The target is a DUF2089 family protein from the Terrabacteria group.

Target sequence: MFKEESPNWLTRLDQEDIEFIKRFMLCSGSLKDLAQEFGITYPTMRIRLDKVISKIRIYDSLENDDFVDVVKTLVNENRIDFETSRLLISEYKKSKRR

Starting minibinder: SDLAEARRLAKRLAESGDYTEEDFQAFKNRLMVDVLNFEEDEENSAEAFKEFLDQMIEIVEEEFPGNPLADEIIELLRRLRREA

Structure prediction before any mutation:
Amino acid sequence: MFKEESPNWLTRLDQEDIEFIKRFMLCSGSLKDLAQEFGITYPTMRIRLDKVISKIRIYDSLENDDFVDVVKTLVNENRIDFETSRLLISEYKKSKRR
Amino acid sequence: SDLAEARRLAKRLAESGDYTEEDFQAFKNRLMVDVLNFEEDEENSAEAFKEFLDQMIEIVEEEFPGNPLADEIIELLRRLRREA
């Protein structure tokens, strides 16, 4: 048996992230060439790359606890604030202890 | 370690010279996930969490002096530190 599913970290990336990775690979990993293609400075392109790498690391590290994983994803995507995330996780854990 | 990576990201961001509010928000959100991860780990004591927060505050203060957006992060971390 073999798996045909995409990895978790890949399925969670949005279309802009996927396009960025594709263009980076088409430049053979040359961040300098990619920066020139986008018309921005090398340090600015480094920031863009670091954001995508941070997303990959977070998504790749998620456990099987889907609720807490979703909450962390929402924080990283700036969809909820940090204090809301702590409340949600705290209330979830209380309900689980019953 | 998460703190070493946070410092590397902070330095790169601070050194860029032309980062946007959106770029800084992404950095903030990454730090917040680090805090959630540290707090969730039951092996971490309250004392360890306070030390983690103190080190994170140091990183932000050192790399972004006088930055109003960074001051918001520092205020949030200090509040957590008091509650811990």

All structures and outcomes here are a model's predictions, and none has been measured.

## Mutant 1

The predicted effect of D18T with E40D is better target engagement than the starting design. In the binder's loop, T18 gives up the aspartate's hydrogen bond to target T44. On helix 2, the shorter D40 keeps the salt bridge to target K72 and adds one to K93, while binder L36 settles against target K72 and V75. These gains may outweigh the lost bond. This mutant becomes the template, the design on which further swaps are made.

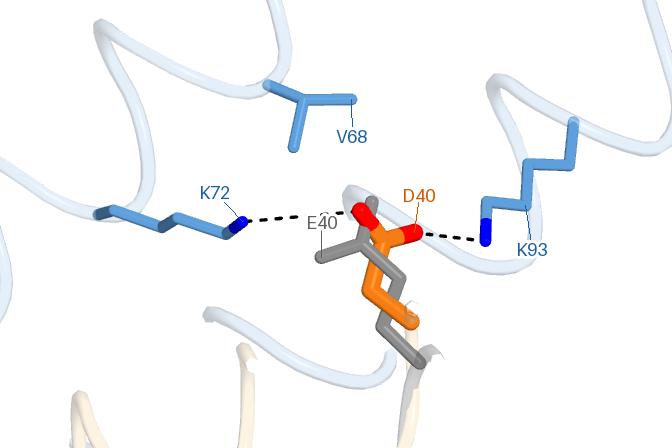
E40D beside target V68, K72 and K93, with the old side chain gray, the new one orange and target residues blue. Dashes in these pictures mark polar contacts in a single prediction; some don't hold up in repeat predictions, and the text doesn't count them.

## Mutant 2

From what the model says, Y19F with L76M likely weakens binding. Loop residue Y19 only grazes target I47, and phenylalanine makes no lasting contact. On helix 4, M76 rests against target F82 as the leucine does. Such small contact changes leave the decline unexplained, and the template stays.

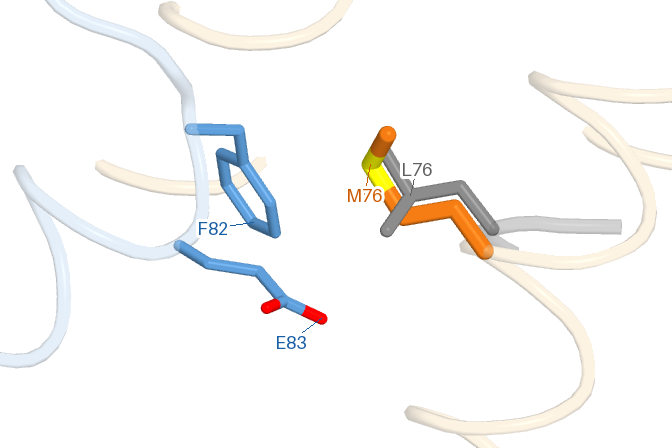
L76M with target F82 and E83.

## Mutant 3

The S16M and L80Y mutant is predicted to have much lower affinity, and the model cannot place it reliably on the target. In the template, S16 on helix 1 lies against target I47, and L80 on helix 4 against target F82 and R86. Both replacements are bulkier, so crowding at either site is plausible. Neither is kept.

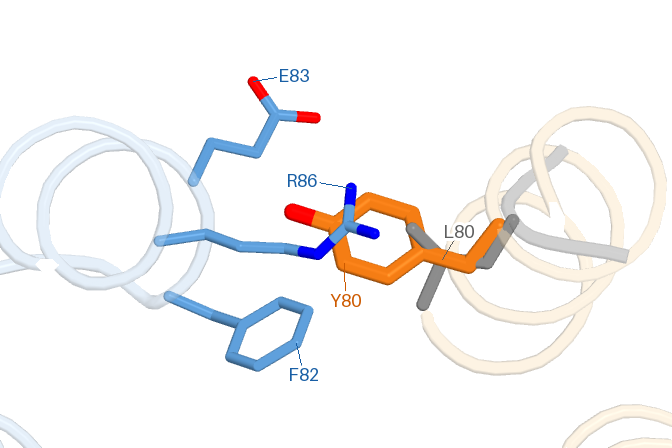
L80Y with target F82, E83 and R86.

## Mutant 4

With N29Q and M32L, both on helix 2, modelled engagement is comparable to the template's. N29 hydrogen-bonds to target N78, whereas the longer glutamine bonds to the backbone of target V75 and still touches N76 and N78. L32 takes over methionine's contact with target F82, and binder T18 moves against target P43. Each swap preserves its side chain's character, which may explain the tolerance. The template stays.

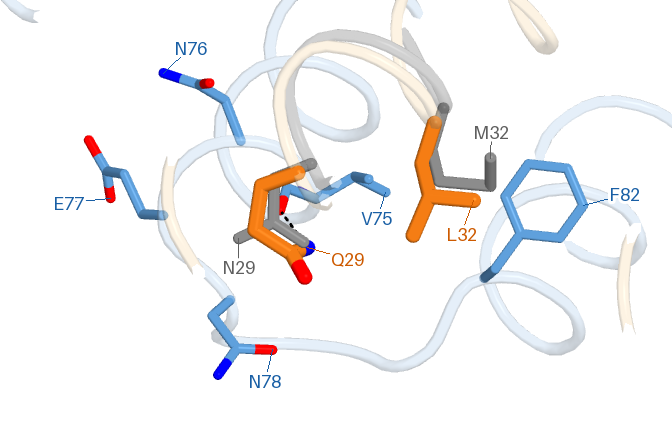
N29Q and M32L with target V75, N76, E77, N78 and F82.

## Mutant 5

The model suggests that L13R with L76V sharply diminishes binding, and it finds no dependable pose. The template's leucines cover hydrophobic target residues: L13, on helix 1, meets I47, and L76 meets F82. Arginine brings positive charge toward a target helix already carrying R46 and K51, while valine has less reach than leucine. Either could be responsible, and both are dropped.

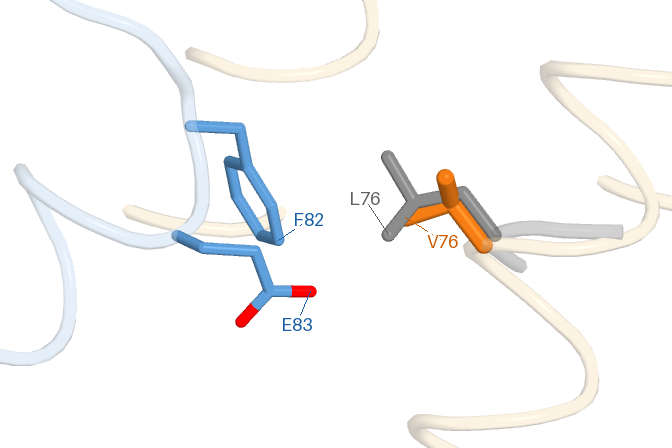
L76V with target F82 and E83, the mutant laid onto the template's pose.

## Mutant 6

Y19S with R79Y is expected to lower affinity greatly. Serine, like tyrosine, only brushes target I47. On helix 4, Y79 loses arginine's salt bridge to target E83 and hardly reaches that residue. Binder L36 also slips off target V75. These losses may not account for so large a fall, and removing the ring at 19 could also unsettle the binder's fold. The template stays.

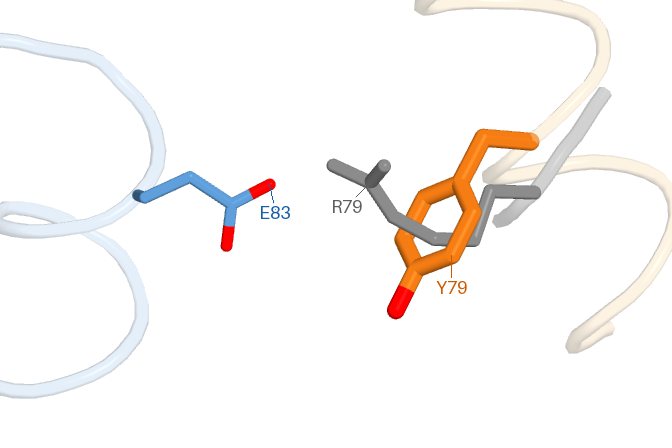
R79Y with target E83.

## Mutant 7

For the loop swaps T18Q and Y19M, computed engagement is reduced relative to the template. Q18 forms a hydrogen bond to target T44, which threonine scarcely touches. However, M19 has no stable target contact, and binder D23 loses its contact with target I47. One inference is that Y19 helps position nearby residues, though the swaps are not tested separately. Neither carries forward.

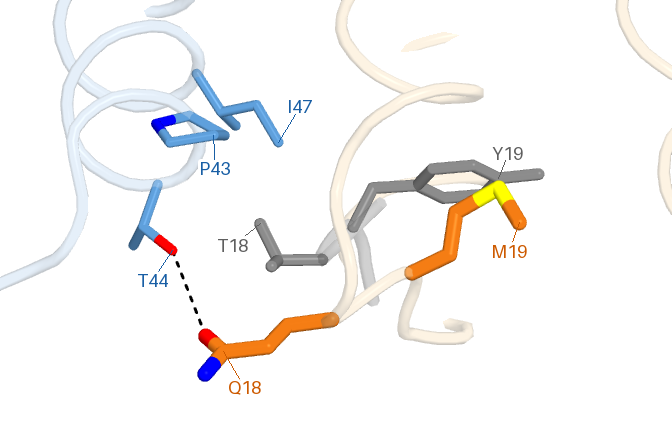
T18Q and Y19M with target P43, T44 and I47.

## Mutant 8

According to the model, Y19F with V35A likely reduces binding. F19 skims target I47 much as tyrosine does. On helix 2, A35 still meets target F82, though with less nonpolar surface than valine, and binder R30 gains a hydrogen bond to target S54. The contacts explain little. Every mutant that replaces Y19 has fared worse, suggesting a structural role, but each carries a second swap. The template stays.

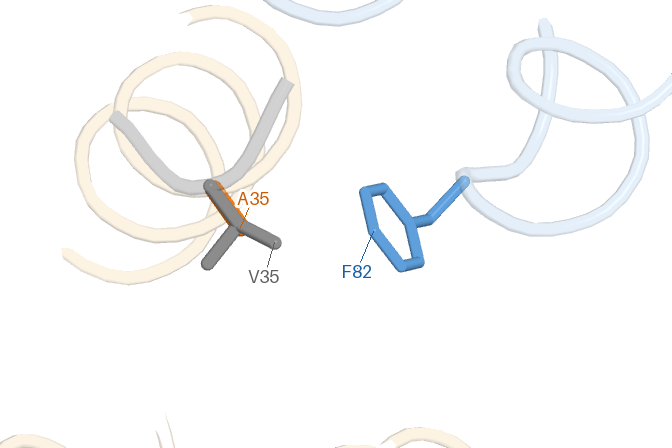
V35A with target F82.

## Mutant 9

The L36I and D40F mutant is predicted to preserve affinity. I36 keeps leucine's contacts with target K72 and F82 but loses V75 and S85, and binder V33 leaves target V75 and N76. F40 exchanges the salt bridges to target K72 and K93 for packing against R86, I89, S90 and K93. The new packing may offset the losses. The template is unchanged.

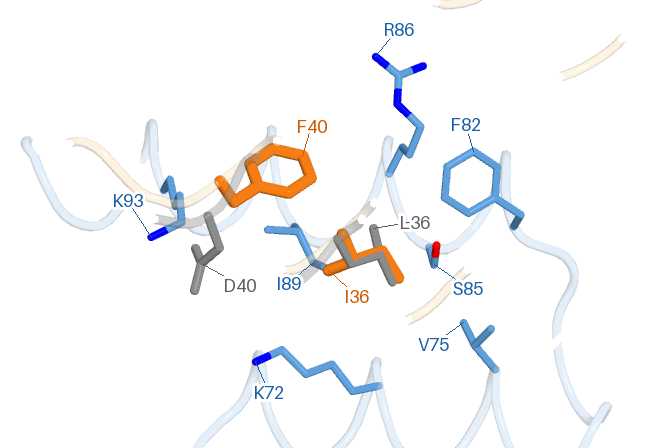
L36I and D40F with target K72, V75, F82, S85, R86, I89 and K93.

## Mutant 10

N37T with R79H leaves predicted engagement about level with the template. On helix 2, T37 retains asparagine's hydrogen bond to target K72 but not its packing. Binder L36 and D40 also lose K72, while V33 picks it up and T18 bonds to target T44. H79 forfeits the salt bridge to target E83, so that bridge appears dispensable and is unlikely to explain mutant 6 alone. Neither swap is kept.

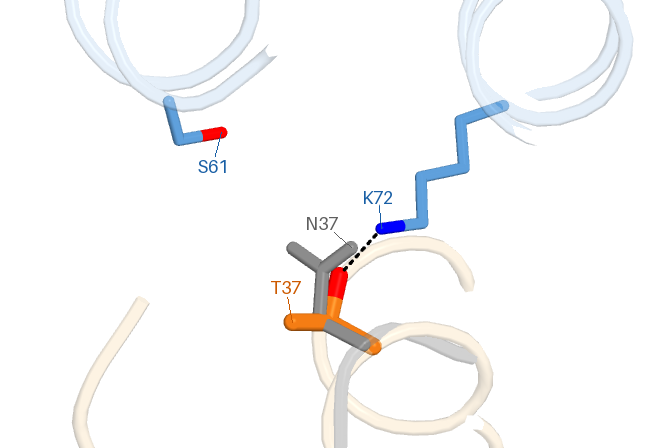
N37T with target S61 and K72.

## Mutant 11

By the model's account, T18D with E39I likely has little effect on binding. D18 restores the starting design's hydrogen bond to target T44. On helix 2, I39 loses glutamate's salt bridge to target R86 and finds no regular partner. The changes may cancel, or neither polar contact may matter much. The template stays.

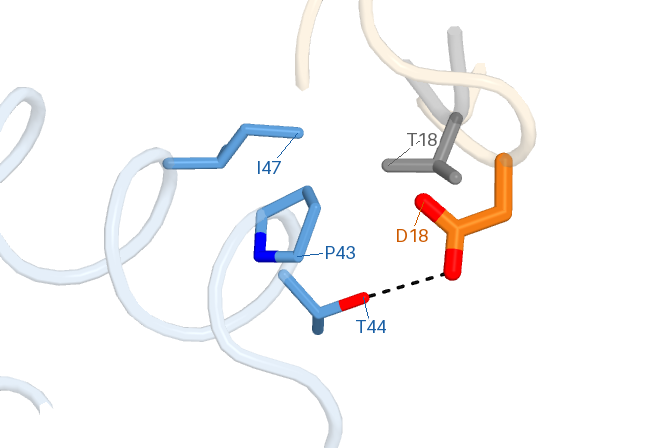
T18D with target P43, T44 and I47.

## Mutant 12

The F24M and N37F mutant is predicted to be strongly affinity-enhancing. Position 24, on helix 2, makes no persistent target contact with either residue. F37 gives up the hydrogen bond to target K72 and lies against R57, I58 and K72, where the isoleucine and the long aliphatic stems should suit an aromatic ring.

The binder's helix 1 contacts shift too. L9 gains target R46 and I47, S16 moves from I47 to P43, E5 stops packing against R57, and R12 loses its salt bridge to D50. The new ring is the most visible explanation, but M24 could contribute through the fold. This mutant becomes the template.

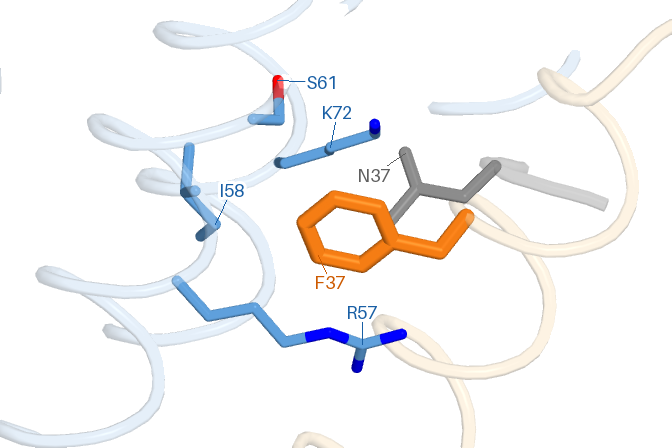
N37F with target R57, I58, S61 and K72.

## Mutant 13

With A26L and L76K, computed engagement falls far below the new template's. L26, on helix 2, touches target I47 as alanine does. K76 abandons target F82 for a salt bridge to E83, and binder R79 loses its own bridge there. Binder N29 loses its hydrogen bond to target N78, though N29, L36 and E39 gain some packing. Uncovering F82 may be costly, as may extra bulk at 26. Both swaps are dropped.

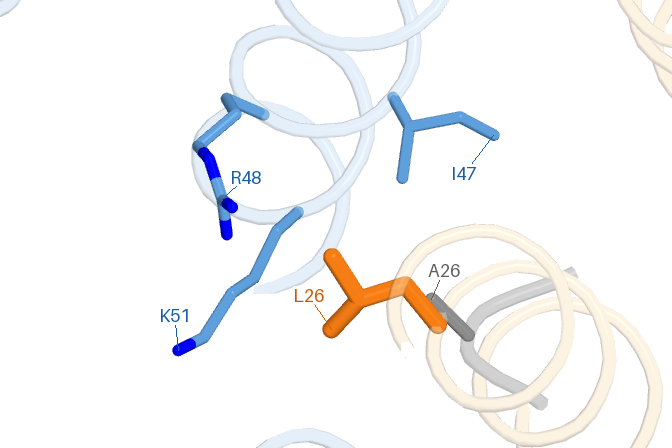
A26L with target I47, R48 and K51.

## Mutant 14

From what the model says, E39L with L80N likely enhances binding. L39 replaces the salt bridge to target R86 with packing against it. N80 trades leucine's packing on target F82 and R86 for hydrogen bonds to E83 and R86. R86 thus still has both a nonpolar and a polar partner, perhaps better placed. The gain comes despite lost contacts between binder A26, D40 and R79 and target I47, K93 and E83, respectively. The pair carries forward into the template.

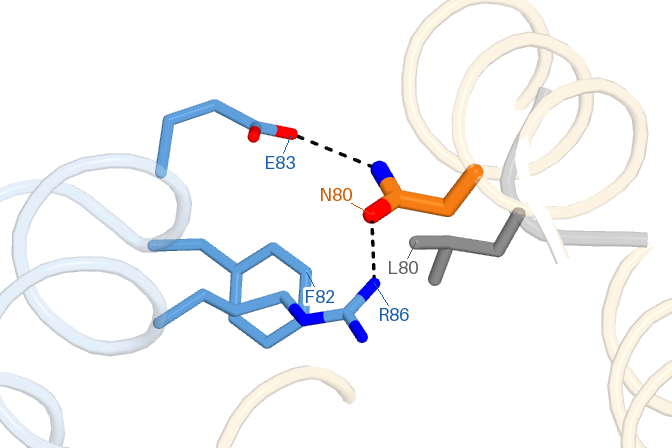
L80N with target F82, E83 and R86.

## Mutant 15

L36V with L39M is expected to lower affinity steeply, and no trustworthy pose emerges. In the template, L36 spans target K72, V75 and F82, and L39 leans on target R86. Valine may be too short for a site where isoleucine is tolerated in mutant 9, though the more flexible methionine at 39 could share the blame. The template stays.

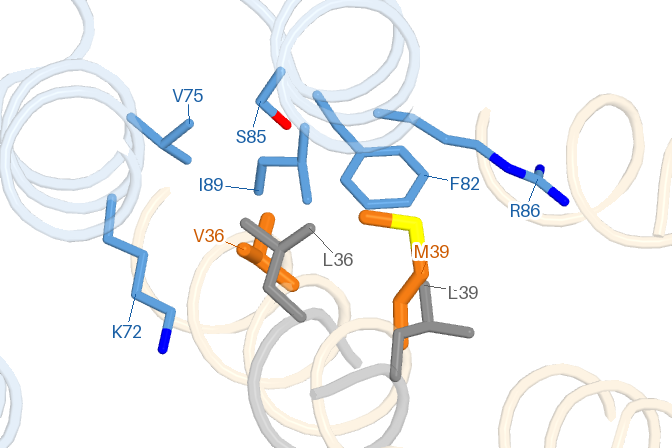
L36V and L39M with target K72, V75, F82, S85, R86 and I89.

## Mutant 16

The modelled effect of D2L with D23N is reduced engagement. On helix 1, L2 cannot replace aspartate's salt bridge to target R57. On helix 2, N23 keeps target I47 but loses the hydrogen bond and packing with T44. Binder L13 leaves target I47, while A26 gains it and N80 gains target F82. Both swaps remove negative charge facing a basic stretch of the target, a plausible cost. Neither is kept.

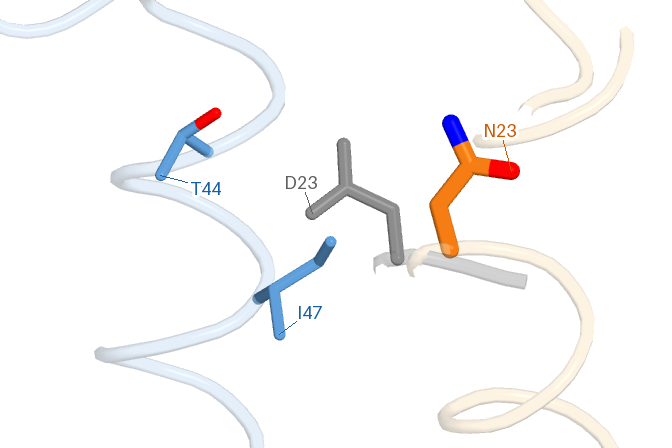
D23N with target T44 and I47.

## Mutant 17

The model indicates that F37W with D40N likely weakens binding severely, leaving the pose uncertain. Tryptophan may be too large for the space F37 fills among target R57, I58 and K72. N40 lacks the charge for the salt bridge to K72, but mutants 9 and 10 lose that bridge at no net cost, making the larger ring the likelier cause. The template stays.

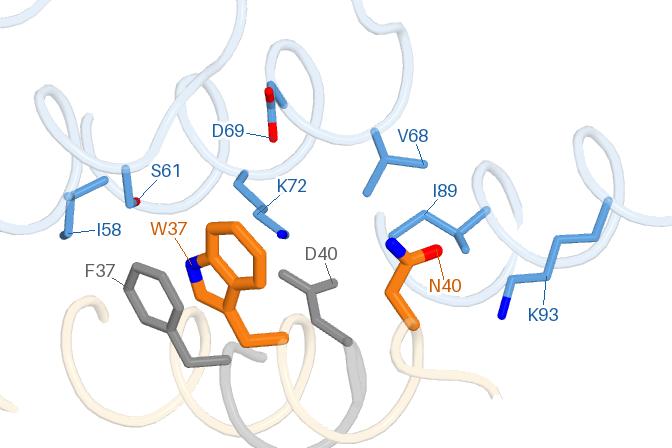
F37W and D40N with target I58, S61, V68, D69, K72, I89 and K93.

## The resulting design

The best design overall is mutant 14, carrying D18T, F24M, N37F, E39L, E40D and L80N. Its predicted binding is far better than the starting design's, with a confidently modelled interface.

Final sequence: SDLAEARRLAKRLAESGTYTEEDMQAFKNRLMVDVLFFLDDEENSAEAFKEFLDQMIEIVEEEFPGNPLADEIIELLRRNRREA

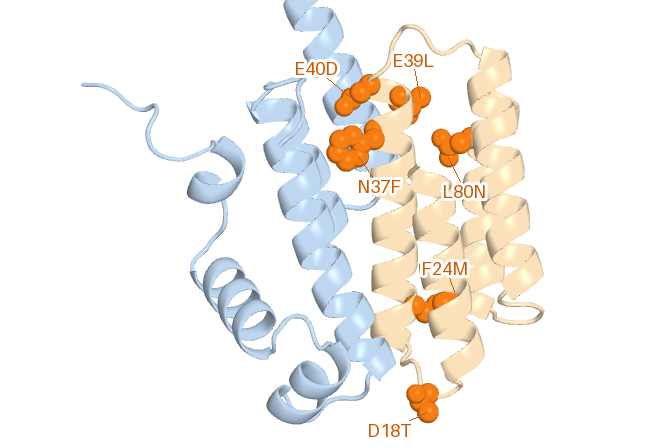
The whole final complex, with the target pale blue, the binder pale orange and side chains that differ from the start as orange spheres.

## What this target wants

The predictions favor a hydrophobic face on the binder's helix 2, although swaps come in pairs and individual roles remain inferences. F37 fits among target R57, I58 and K72, with V33 and L36 covering V75. Binder M32, V35, L36 and L76 surround target F82, and L9 and L13 cover target I47.

Around these patches, the model favors acidic residues at binder positions 2, 23 and 40, facing target R57, T44 and K72, and an amide at 29 near target N78. Target R86 is best served by leucine at 39 together with asparagine at 80. Positions 18, 29, 32 and 40 allow some variation, and the salt bridge from 79 seems optional.

The predictions argue against replacing L13, Y19 or L76, shortening 36 to valine, enlarging 37 to tryptophan, or neutralizing D2 and D23 together. Added bulk at 16, 26 and 80 is also suspect, as is tyrosine at 79.